# Fitting a nanobody to an Arthrobacter DUF2188 protein

The surface this nanobody covers is built from two loops, the strands beside them and part of a helix, with greasy side chains lying among charged ones. It belongs to a DUF2188 domain-containing protein from Arthrobacter, and the sequence shown may be a single domain of that protein. All structures and outcomes here come from computer prediction, and none has been tested in the laboratory.

Target sequence: MAQTNVETFYEDMLWKTRREGSAQSIVVSTKRSEALKAGRLCAVRDCVDHVIRDMDGRFLYQNSYRDLPETY

Starting nanobody: QVQLVESGGGSVQAGGSLRLSCAASGKTSNIKLYGWFRQAPGKEREGVAALFTRSGNTYYADSVKGRFTVSLDNAKNTVYLQMNSLKPEDTALYYCAALVRTYDSSGTERKYEYWGQGTQVTVSA

Here is the predicted structure of the unmutated complex.
Amino acid sequence: MAQTNVETFYEDMLWKTRREGSAQSIVVSTKRSEALKAGRLCAVRDCVDHVIRDMDGRFLYQNSYRDLPETY
Amino acid sequence: QVQLVESGGGSVQAGGSLRLSCAASGKTSNIKLYGWFRQAPGKEREGVAALFTRSGNTYYADSVKGRFTVSLDNAKNTVYLQMNSLKPEDTALYYCAALVRTYDSSGTERKYEYWGQGTQVTVSA
Repeated sequence: MAQTNVETFYEDMLWKTRREGSAQSIVVSTKRSEALKAGRLCAVRDCVDHVIRDMDGRFLYQNSYRDLPETY
Repeated sequence: QVQLVESGGGSVQAGGSLRLSCAASGKTSNIKLYGWFRQAPGKEREGVAALFTRSGNTYYADSVKGRFTVSLDNAKNTVYLQMNSLKPEDTALYYCAALVRTYDSSGTERKYEYWGQGTQVTVSA
């Protein structure tokens, strides 16, 4: 079963990372870079996309880890 | 209609402590969250600490965890940032912020950010 993407977004003066559609956040941080790092690590671990939104909630960019290359 | 006034900034040697205060006035009962932010010269403003007024839940930047503590005195409508084990990289202009949630006459949720003018913290080696 394919896992849901991870998104990093801004809400109520905080940066958050969650599974898309989830009400519960995986990470909540005062700093954007910390939420982004958590989202990247989660997306790499689970081989899903990491969706990044801006402070207005608009889609900004997306990194895919669904087809990670073999590392040896 | 919320006013925020910071105080307690100053100069201190590395390893020292300072306590910042932020006195809130006006319609403070609608404040959902208090935040402390900082901006050093040439850098983006960053969040340092946050406190949700209803739950008391707190959040910190990794760089200050274990050294800084945010707290709220509801009776005085004053939020504090206790800064211990200060480092030169903590040098910045520190801002207090409040997030207010209200509902207008049509029932639409409105969110407003209020910001103080900032208080300078300088940490010398």

Residues are numbered sequentially along each chain, not by an antibody scheme. In the starting model, the target's Asp12, Met13 and Leu14 meet the nanobody's three binding loops, CDR1, CDR2 and CDR3. Met13 also lies against framework residues Phe37 and Trp115, while another part of the framework holds the target's Thr30, Lys31 and Glu34.

Each round mutates the current lead, which at first is the starting nanobody. A variant takes its place only if predicted binding is stronger.

## Round 1

What happens when leucine 33 goes to valine in CDR1 and leucine 99 to alanine in CDR3? Predicted binding is weaker, and both mutations are dropped. Leu33 rests against the target's Met13 and Leu14, and Leu99 against its Asp12 and Met13. Shortening both may leave Met13 poorly covered, but the variant cannot be placed reliably on the target, so its contacts are unknown.

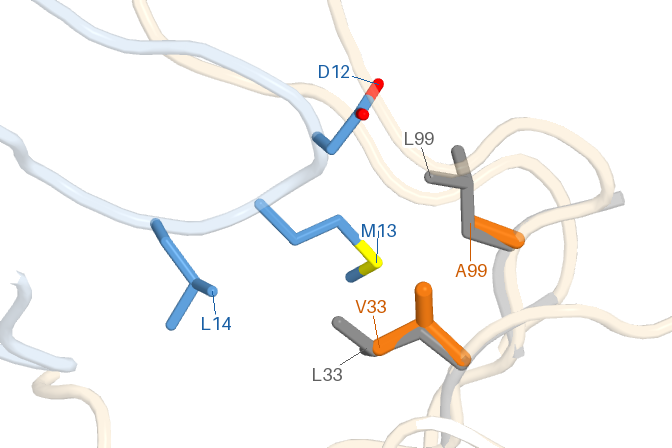
Leucine 33 to valine and leucine 99 to alanine, overlaid on the earlier pose near Asp12, Met13 and Leu14, with old side chains gray, new ones orange and target residues blue. The close-ups each come from a single predicted structure, whose polar contacts are dashed; the text follows the consensus of the predictions, so the two can differ.

## Round 2

How does CDR3 take leucine 99 to aspartate with glutamate 113 to arginine? The pair is predicted to destabilize the complex. Both original residues lie against the target's Met13, and the variant has no dependable binding position. Aspartate could be repelled by the target's Asp12, though the charge reversal at 113 may matter as much.

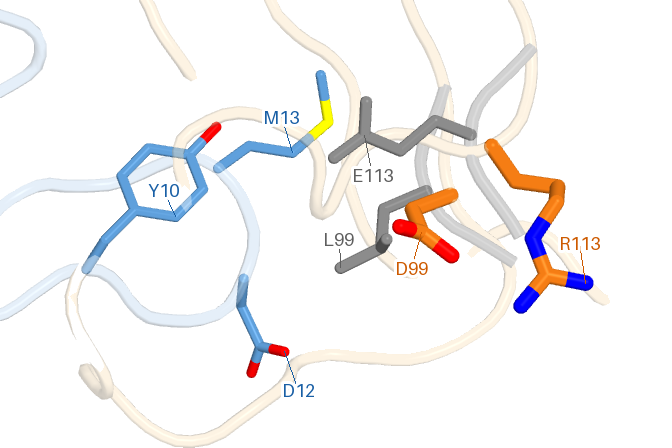
Leucine 99 to aspartate and glutamate 113 to arginine, overlaid on the earlier pose beside the target's Tyr10, Asp12 and Met13.

## Round 3

What does leucine 33 to valine do alone? It gives weaker predicted binding, and the starting nanobody remains the current lead. With no trustworthy model of the variant, one can only infer that, in these surroundings, the shorter valine fails to replace leucine's contact with the target's Met13 and Leu14.

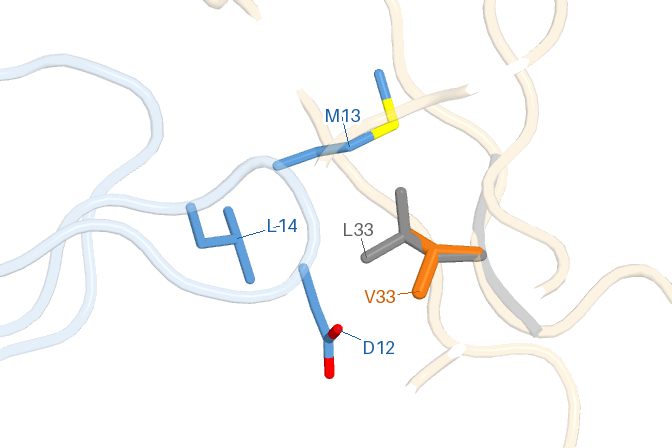
Leucine 33 to valine, overlaid on the earlier pose near the target's Asp12, Met13 and Leu14.

## Round 4

Suppose CDR3 gains aromatic rings, through leucine 99 to tryptophan and lysine 111 to tyrosine: what follows? Predicted binding weakens. Tyrosine cannot make Lys111's salt bridge, a pairing of opposite charges, with the target's Asp12. Tryptophan may also crowd the space beside the target's Asp12 and Met13. The variant's placement is too uncertain to check either idea.

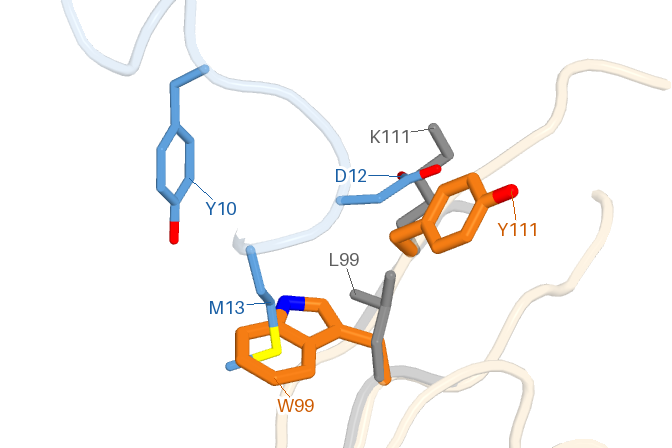
Leucine 99 to tryptophan and lysine 111 to tyrosine, overlaid on the earlier pose by the target's Tyr10, Asp12 and Met13.

## Round 5

What about leucine 99 to proline, together with glutamate 113 to arginine? This combination is predicted to destabilize the complex. Both positions border the target's Met13 in the current lead, and the variant finds no clear seat. Proline restricts the backbone and could reshape CDR3, but the arginine shared with round 2 is also a suspect.

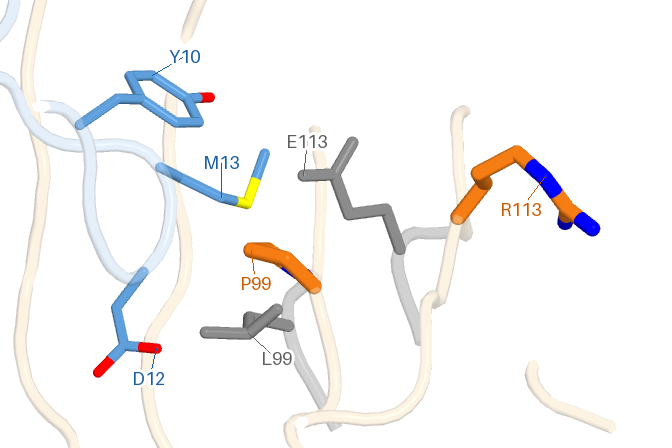
Leucine 99 to proline and glutamate 113 to arginine, overlaid on the earlier pose with the target's Tyr10, Asp12 and Met13.

## Round 6

How do leucine 33 to tyrosine and leucine 99 to serine fare together? Binding is predicted to be weaker. The leucines offer greasy surface to the target's Met13, and their replacements are a bulky ring and a small polar group. Either could fit poorly, and no reliable arrangement emerges to show which.

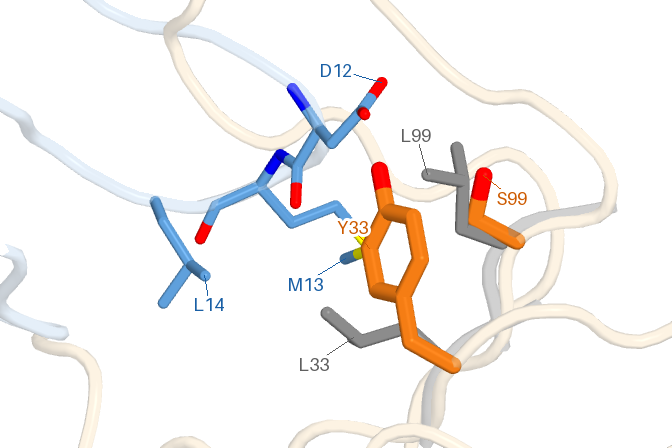
Leucine 33 to tyrosine and leucine 99 to serine, overlaid on the earlier pose near the target's Asp12, Met13 and Leu14.

## Round 7

What comes of tyrosine 59 to phenylalanine in CDR2, plus lysine 111 to leucine in CDR3? The mutations are predicted to destabilize the complex, so the starting nanobody stays. Phenylalanine keeps the ring that Tyr59 lays on the target's Leu14 and Val28, whereas leucine gives up Lys111's salt bridge to its Asp12. The lost charge is a plausible cause, but the variant's position is unresolved and neither mutation is tested alone.

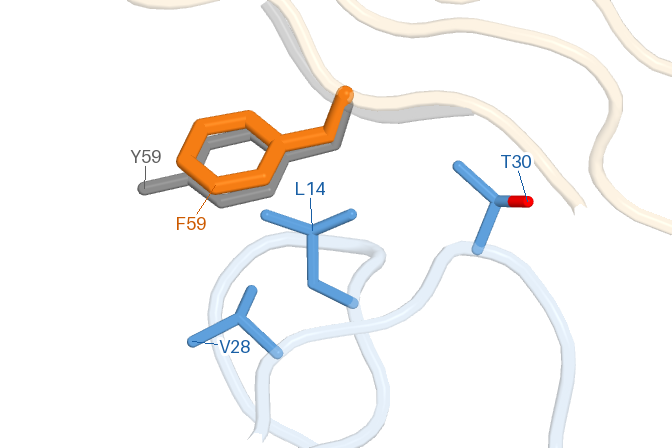
Tyrosine 59 to phenylalanine, overlaid on the earlier pose beside the target's Leu14, Val28 and Thr30.

## Round 8

What is the effect of lysine 32 to methionine in CDR1 and phenylalanine 52 to glutamate in CDR2? Predicted binding is stronger, and this variant becomes the current lead. Lys32's salt bridge to the target's Asp12 gives way to a light touch from methionine. Glu52 only grazes the target's Leu14, where phenylalanine sat snugly. Both contacts diminish, so they do not explain the gain, and neither mutation can be credited alone.

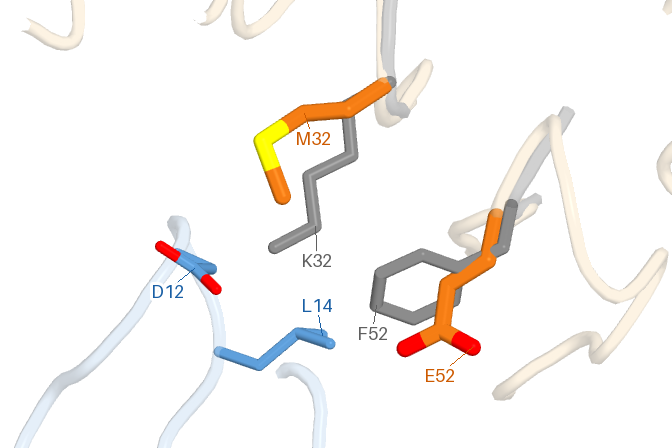
Lysine 32 to methionine and phenylalanine 52 to glutamate, with the target's Asp12 and Leu14.

## Round 9

Where do glutamate 52 to tryptophan and leucine 99 to valine take this design? Predicted binding is much weaker, and the current lead stands. Tryptophan puts a large ring where Glu52 skims the target's Leu14, while valine shortens a side chain touching its Asp12 and Met13. Crowding or a gap could be responsible, but the variant has no credible placement.

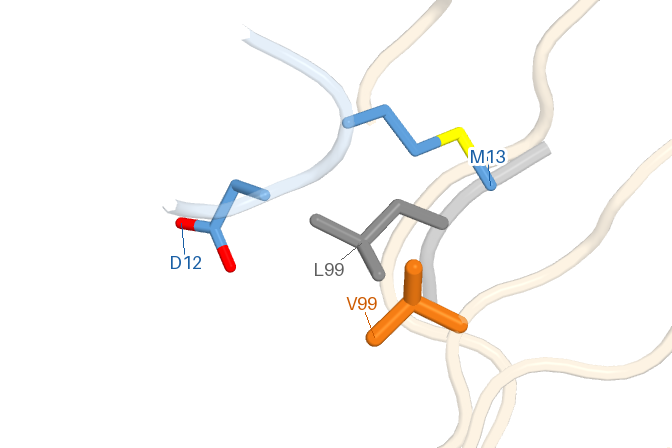
Leucine 99 to valine, beside the target's Asp12 and Met13.

## Round 10

What results from tyrosine 59 to lysine with leucine 99 to alanine? Together they are predicted to destabilize the complex greatly, and neither is kept. A flexible, charged lysine seems a poor substitute for the ring covering the target's Leu14 and Val28. Alanine also offers less surface to its Asp12 and Met13. The variant's binding position is uncertain, and the two effects cannot be separated.

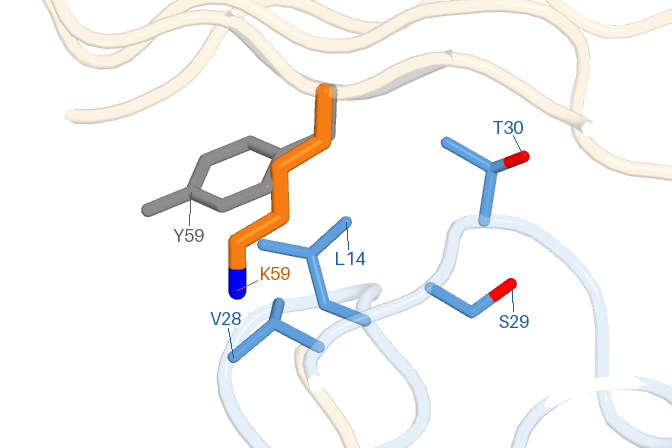
Tyrosine 59 to lysine, overlaid on the earlier pose near the target's Leu14, Val28, Ser29 and Thr30.

## Round 11

And if glycine 35 goes to isoleucine in CDR1 while leucine 99 goes to alanine? The pair is predicted to stabilize the complex greatly, and both mutations enter the current lead. Gly35 has no lasting contact, but Ile35 presses against the target's Met13 and Thr30. Ala99, small as it is, still meets the target's Asp12 and Met13.

Other contacts shift too. The nanobody's Arg101 forms salt bridges with the target's Glu11 and Asp12, and its Glu113 hydrogen-bonds to the target's Tyr10. Lys111 loses its bridge to the target's Asp12, and Ala61 its backbone hydrogen bond to the target's Thr30. Adding bulk at 35 while removing it at 99 may let the nanobody settle differently around Met13, but the credit belongs to the pair.

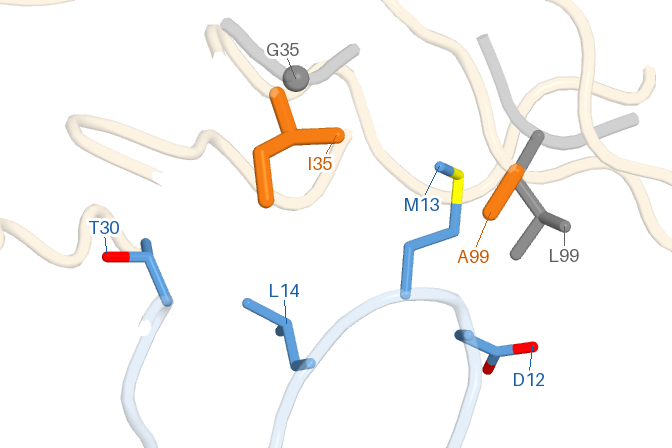
Glycine 35 to isoleucine and leucine 99 to alanine, with the target's Asp12, Met13, Leu14 and Thr30.

## Round 12

How does the design respond to leucine 33 to methionine and, in CDR3, alanine 98 to valine? Predicted binding becomes far weaker, so both are discarded. Met33 keeps the target's Leu14 but trades its Met13 for Asp12, and Val98 only brushes Met13, as alanine does. The nanobody's Ala50 gains contact with the target's Leu14. However, Ile35 leaves the target's Thr30, Ala61 leaves its Lys31, and Asp62 loses a backbone hydrogen bond to its Glu34. These losses suggest that this side of the interface loosens.

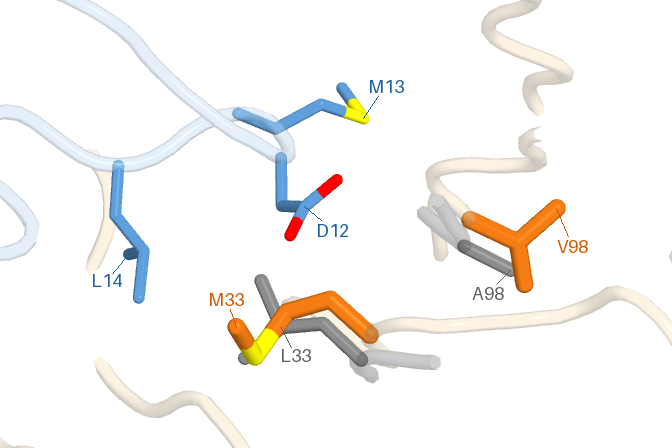
Leucine 33 to methionine and alanine 98 to valine, near the target's Asp12, Met13 and Leu14.

## Round 13

What follows from isoleucine 35 to glycine and alanine 99 to aspartate? A large destabilization of the complex is predicted, and the current lead is unchanged. Glycine removes the side chain lying against the target's Met13 and Thr30, and aspartate brings negative charge near its Asp12. Both could hurt, though the variant cannot be positioned well enough to tell.

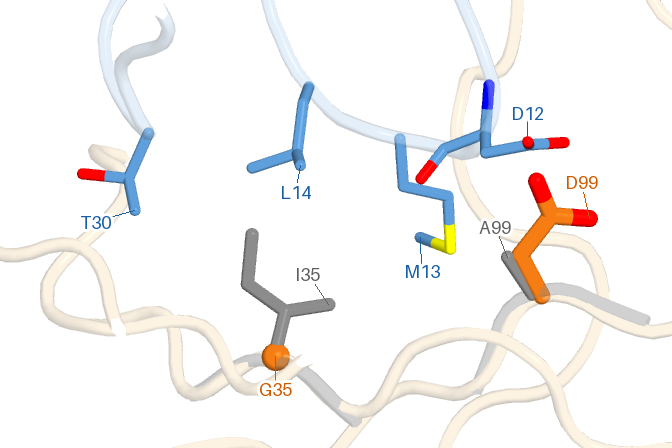
Isoleucine 35 to glycine and alanine 99 to aspartate, overlaid on the earlier pose by the target's Asp12, Met13, Leu14 and Thr30.

## Round 14

What do tyrosine 59 to leucine and alanine 99 to glycine bring? They bring much weaker predicted binding and are set aside. Leu59 reaches the target's Leu14 but no longer its Val28. Gly99 loses the target's Asp12 and scarcely meets its Met13, which also slips away from the nanobody's Leu33, Phe37 and Ala97. Lys111 regains its salt bridge to the target's Asp12, but that apparently cannot make up for the lost hydrophobic contact.

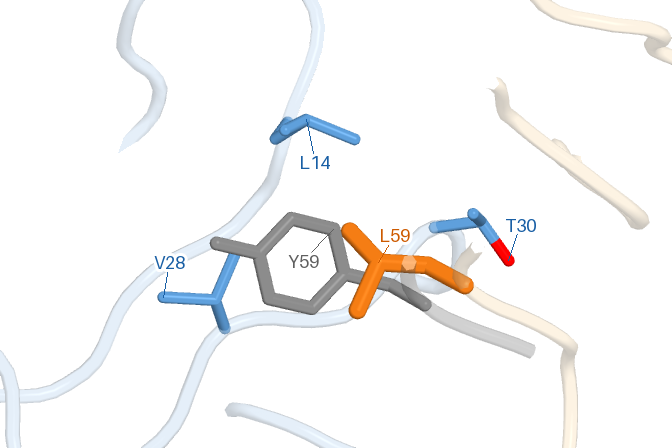
Tyrosine 59 to leucine, beside the target's Leu14, Val28 and Thr30.

## Round 15

What does arginine 101 to phenylalanine do in CDR3? This single mutation is predicted to destabilize the complex severely, so arginine stays. An uncharged ring cannot replace its salt bridges to the target's Glu11 and Asp12, and no convincing bound arrangement remains. The likely lesson is that this acidic patch needs a positive partner.

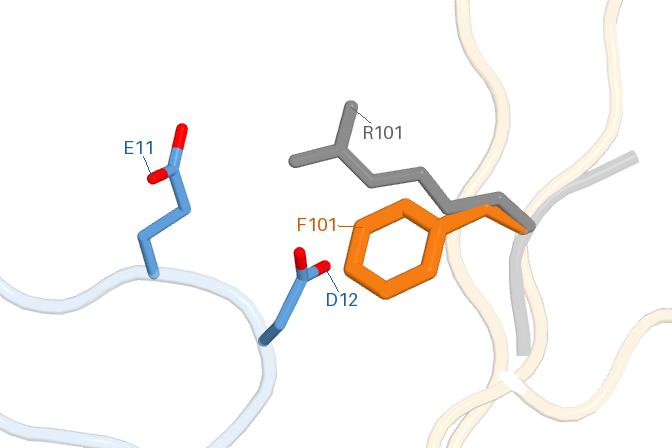
Arginine 101 to phenylalanine, overlaid on the earlier pose next to the target's Glu11 and Asp12.

## Round 16

How does leucine 33 to valine fare in the current lead? Predicted binding is stronger, and valine is carried forward. It keeps the target's Leu14 and exchanges its Met13 for Asp12. Methionine makes the same exchange in round 12, so that alone cannot explain the gain.

This very mutation weakens predicted binding in round 3, but positions 32, 35, 52 and 99 have since changed. With Ile35 now covering the target's Met13, a shorter side chain at 33 may fit more comfortably.

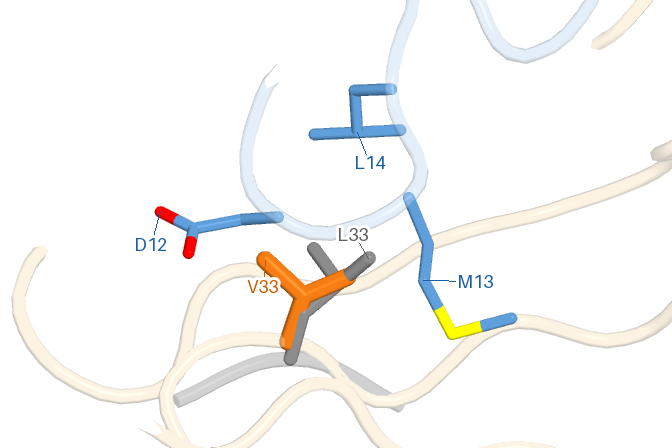
Leucine 33 to valine, with the target's Asp12, Met13 and Leu14.

## Round 17

What changes with asparagine 57 to serine in CDR2? Predicted binding stays about the same, and the current lead is retained. Neither residue makes lasting contact with the target, which probably explains why swapping one small polar side chain for another matters little.

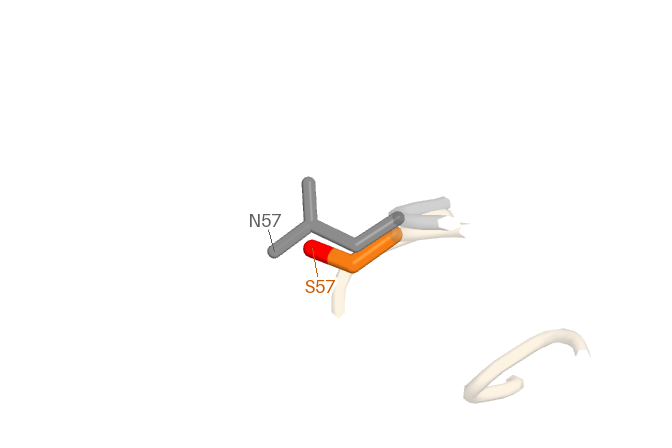
Asparagine 57 to serine, with no target residue near enough to draw.

## Round 18

What if asparagine 57 to serine comes with tyrosine 112 to asparagine in CDR3? The predicted stability of the complex is essentially unchanged, and neither mutation is adopted. Neither position holds on to the target before or after. Although 112 is in a binding loop, its ring appears dispensable for the interface.

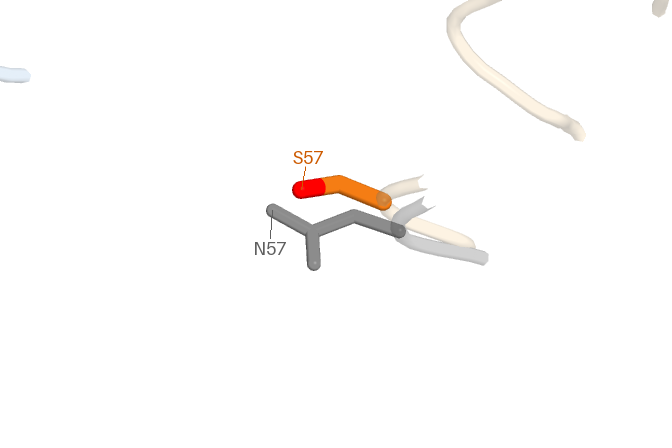
Asparagine 57 to serine, which has no target residue within drawing range.

## Round 19

What is the result of isoleucine 35 to valine? It is predicted to destabilize the complex, and isoleucine is kept. Valine, one carbon smaller, makes only glancing contact with the target's Met13 and Thr30, and the nanobody's Ala61 loses its contact with the target's Lys31. Because this mutation comes alone, it suggests that isoleucine's extra reach matters.

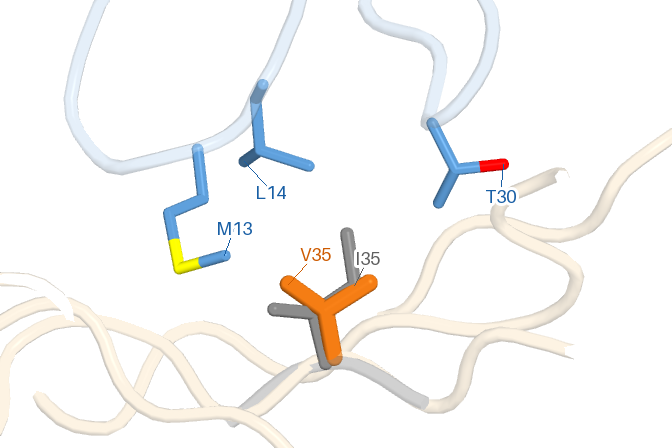
Isoleucine 35 to valine, near the target's Met13, Leu14 and Thr30.

## What the predictions favor

The best design overall comes from round 16. It carries lysine 32 to methionine, leucine 33 to valine, glycine 35 to isoleucine, phenylalanine 52 to glutamate and leucine 99 to alanine. Its predicted binding is much stronger than that of the starting nanobody, although the modelled interface is only moderately certain.

Final nanobody: QVQLVESGGGSVQAGGSLRLSCAASGKTSNIMVYIWFRQAPGKEREGVAALETRSGNTYYADSVKGRFTVSLDNAKNTVYLQMNSLKPEDTALYYCAAAVRTYDSSGTERKYEYWGQGTQVTVSA

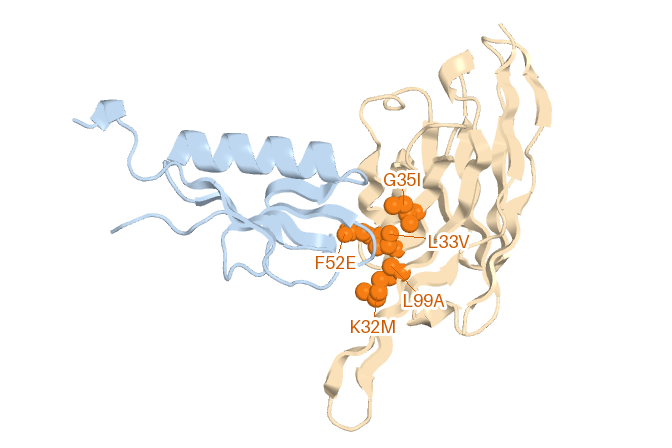
The whole final complex, with the target pale blue, the nanobody pale orange and side chains that differ from the start as orange spheres.

Above all, the predictions favor a close-fitting, largely hydrophobic pocket around the target's Met13, lined by the nanobody's Ile35, Phe37, Ala97, Ala99, Glu113 and Trp115. Isoleucine suits position 35, with alanine at 99 alongside it. In that setting valine suits 33, where it joins Met32 against the target's Asp12. Tyr59 covers the target's Leu14 and Val28, and every variant that replaces it fares worse, though each carries another mutation too.

Around this core, the models favor a positive Arg101 facing the target's Glu11 and Asp12, and Glu113 hydrogen-bonded to its Tyr10. The framework adds a salt bridge from Glu46 to the target's Lys31, and backbone hydrogen bonds from Gly47 to its Thr30 and from Asp62 to its Glu34. Those framework positions go untested, as does the cost of the like charges on Asp62 and the target's Glu34.

The predictions argue against shrinking Ile35 or removing the charge at 101 and, less firmly, against aspartate or glycine at 99. Positions 57 and 112 seem to offer little. They also caution against judging a side chain apart from its neighbors, since the size that suits one position around the target's Met13 appears to depend on what fills the others.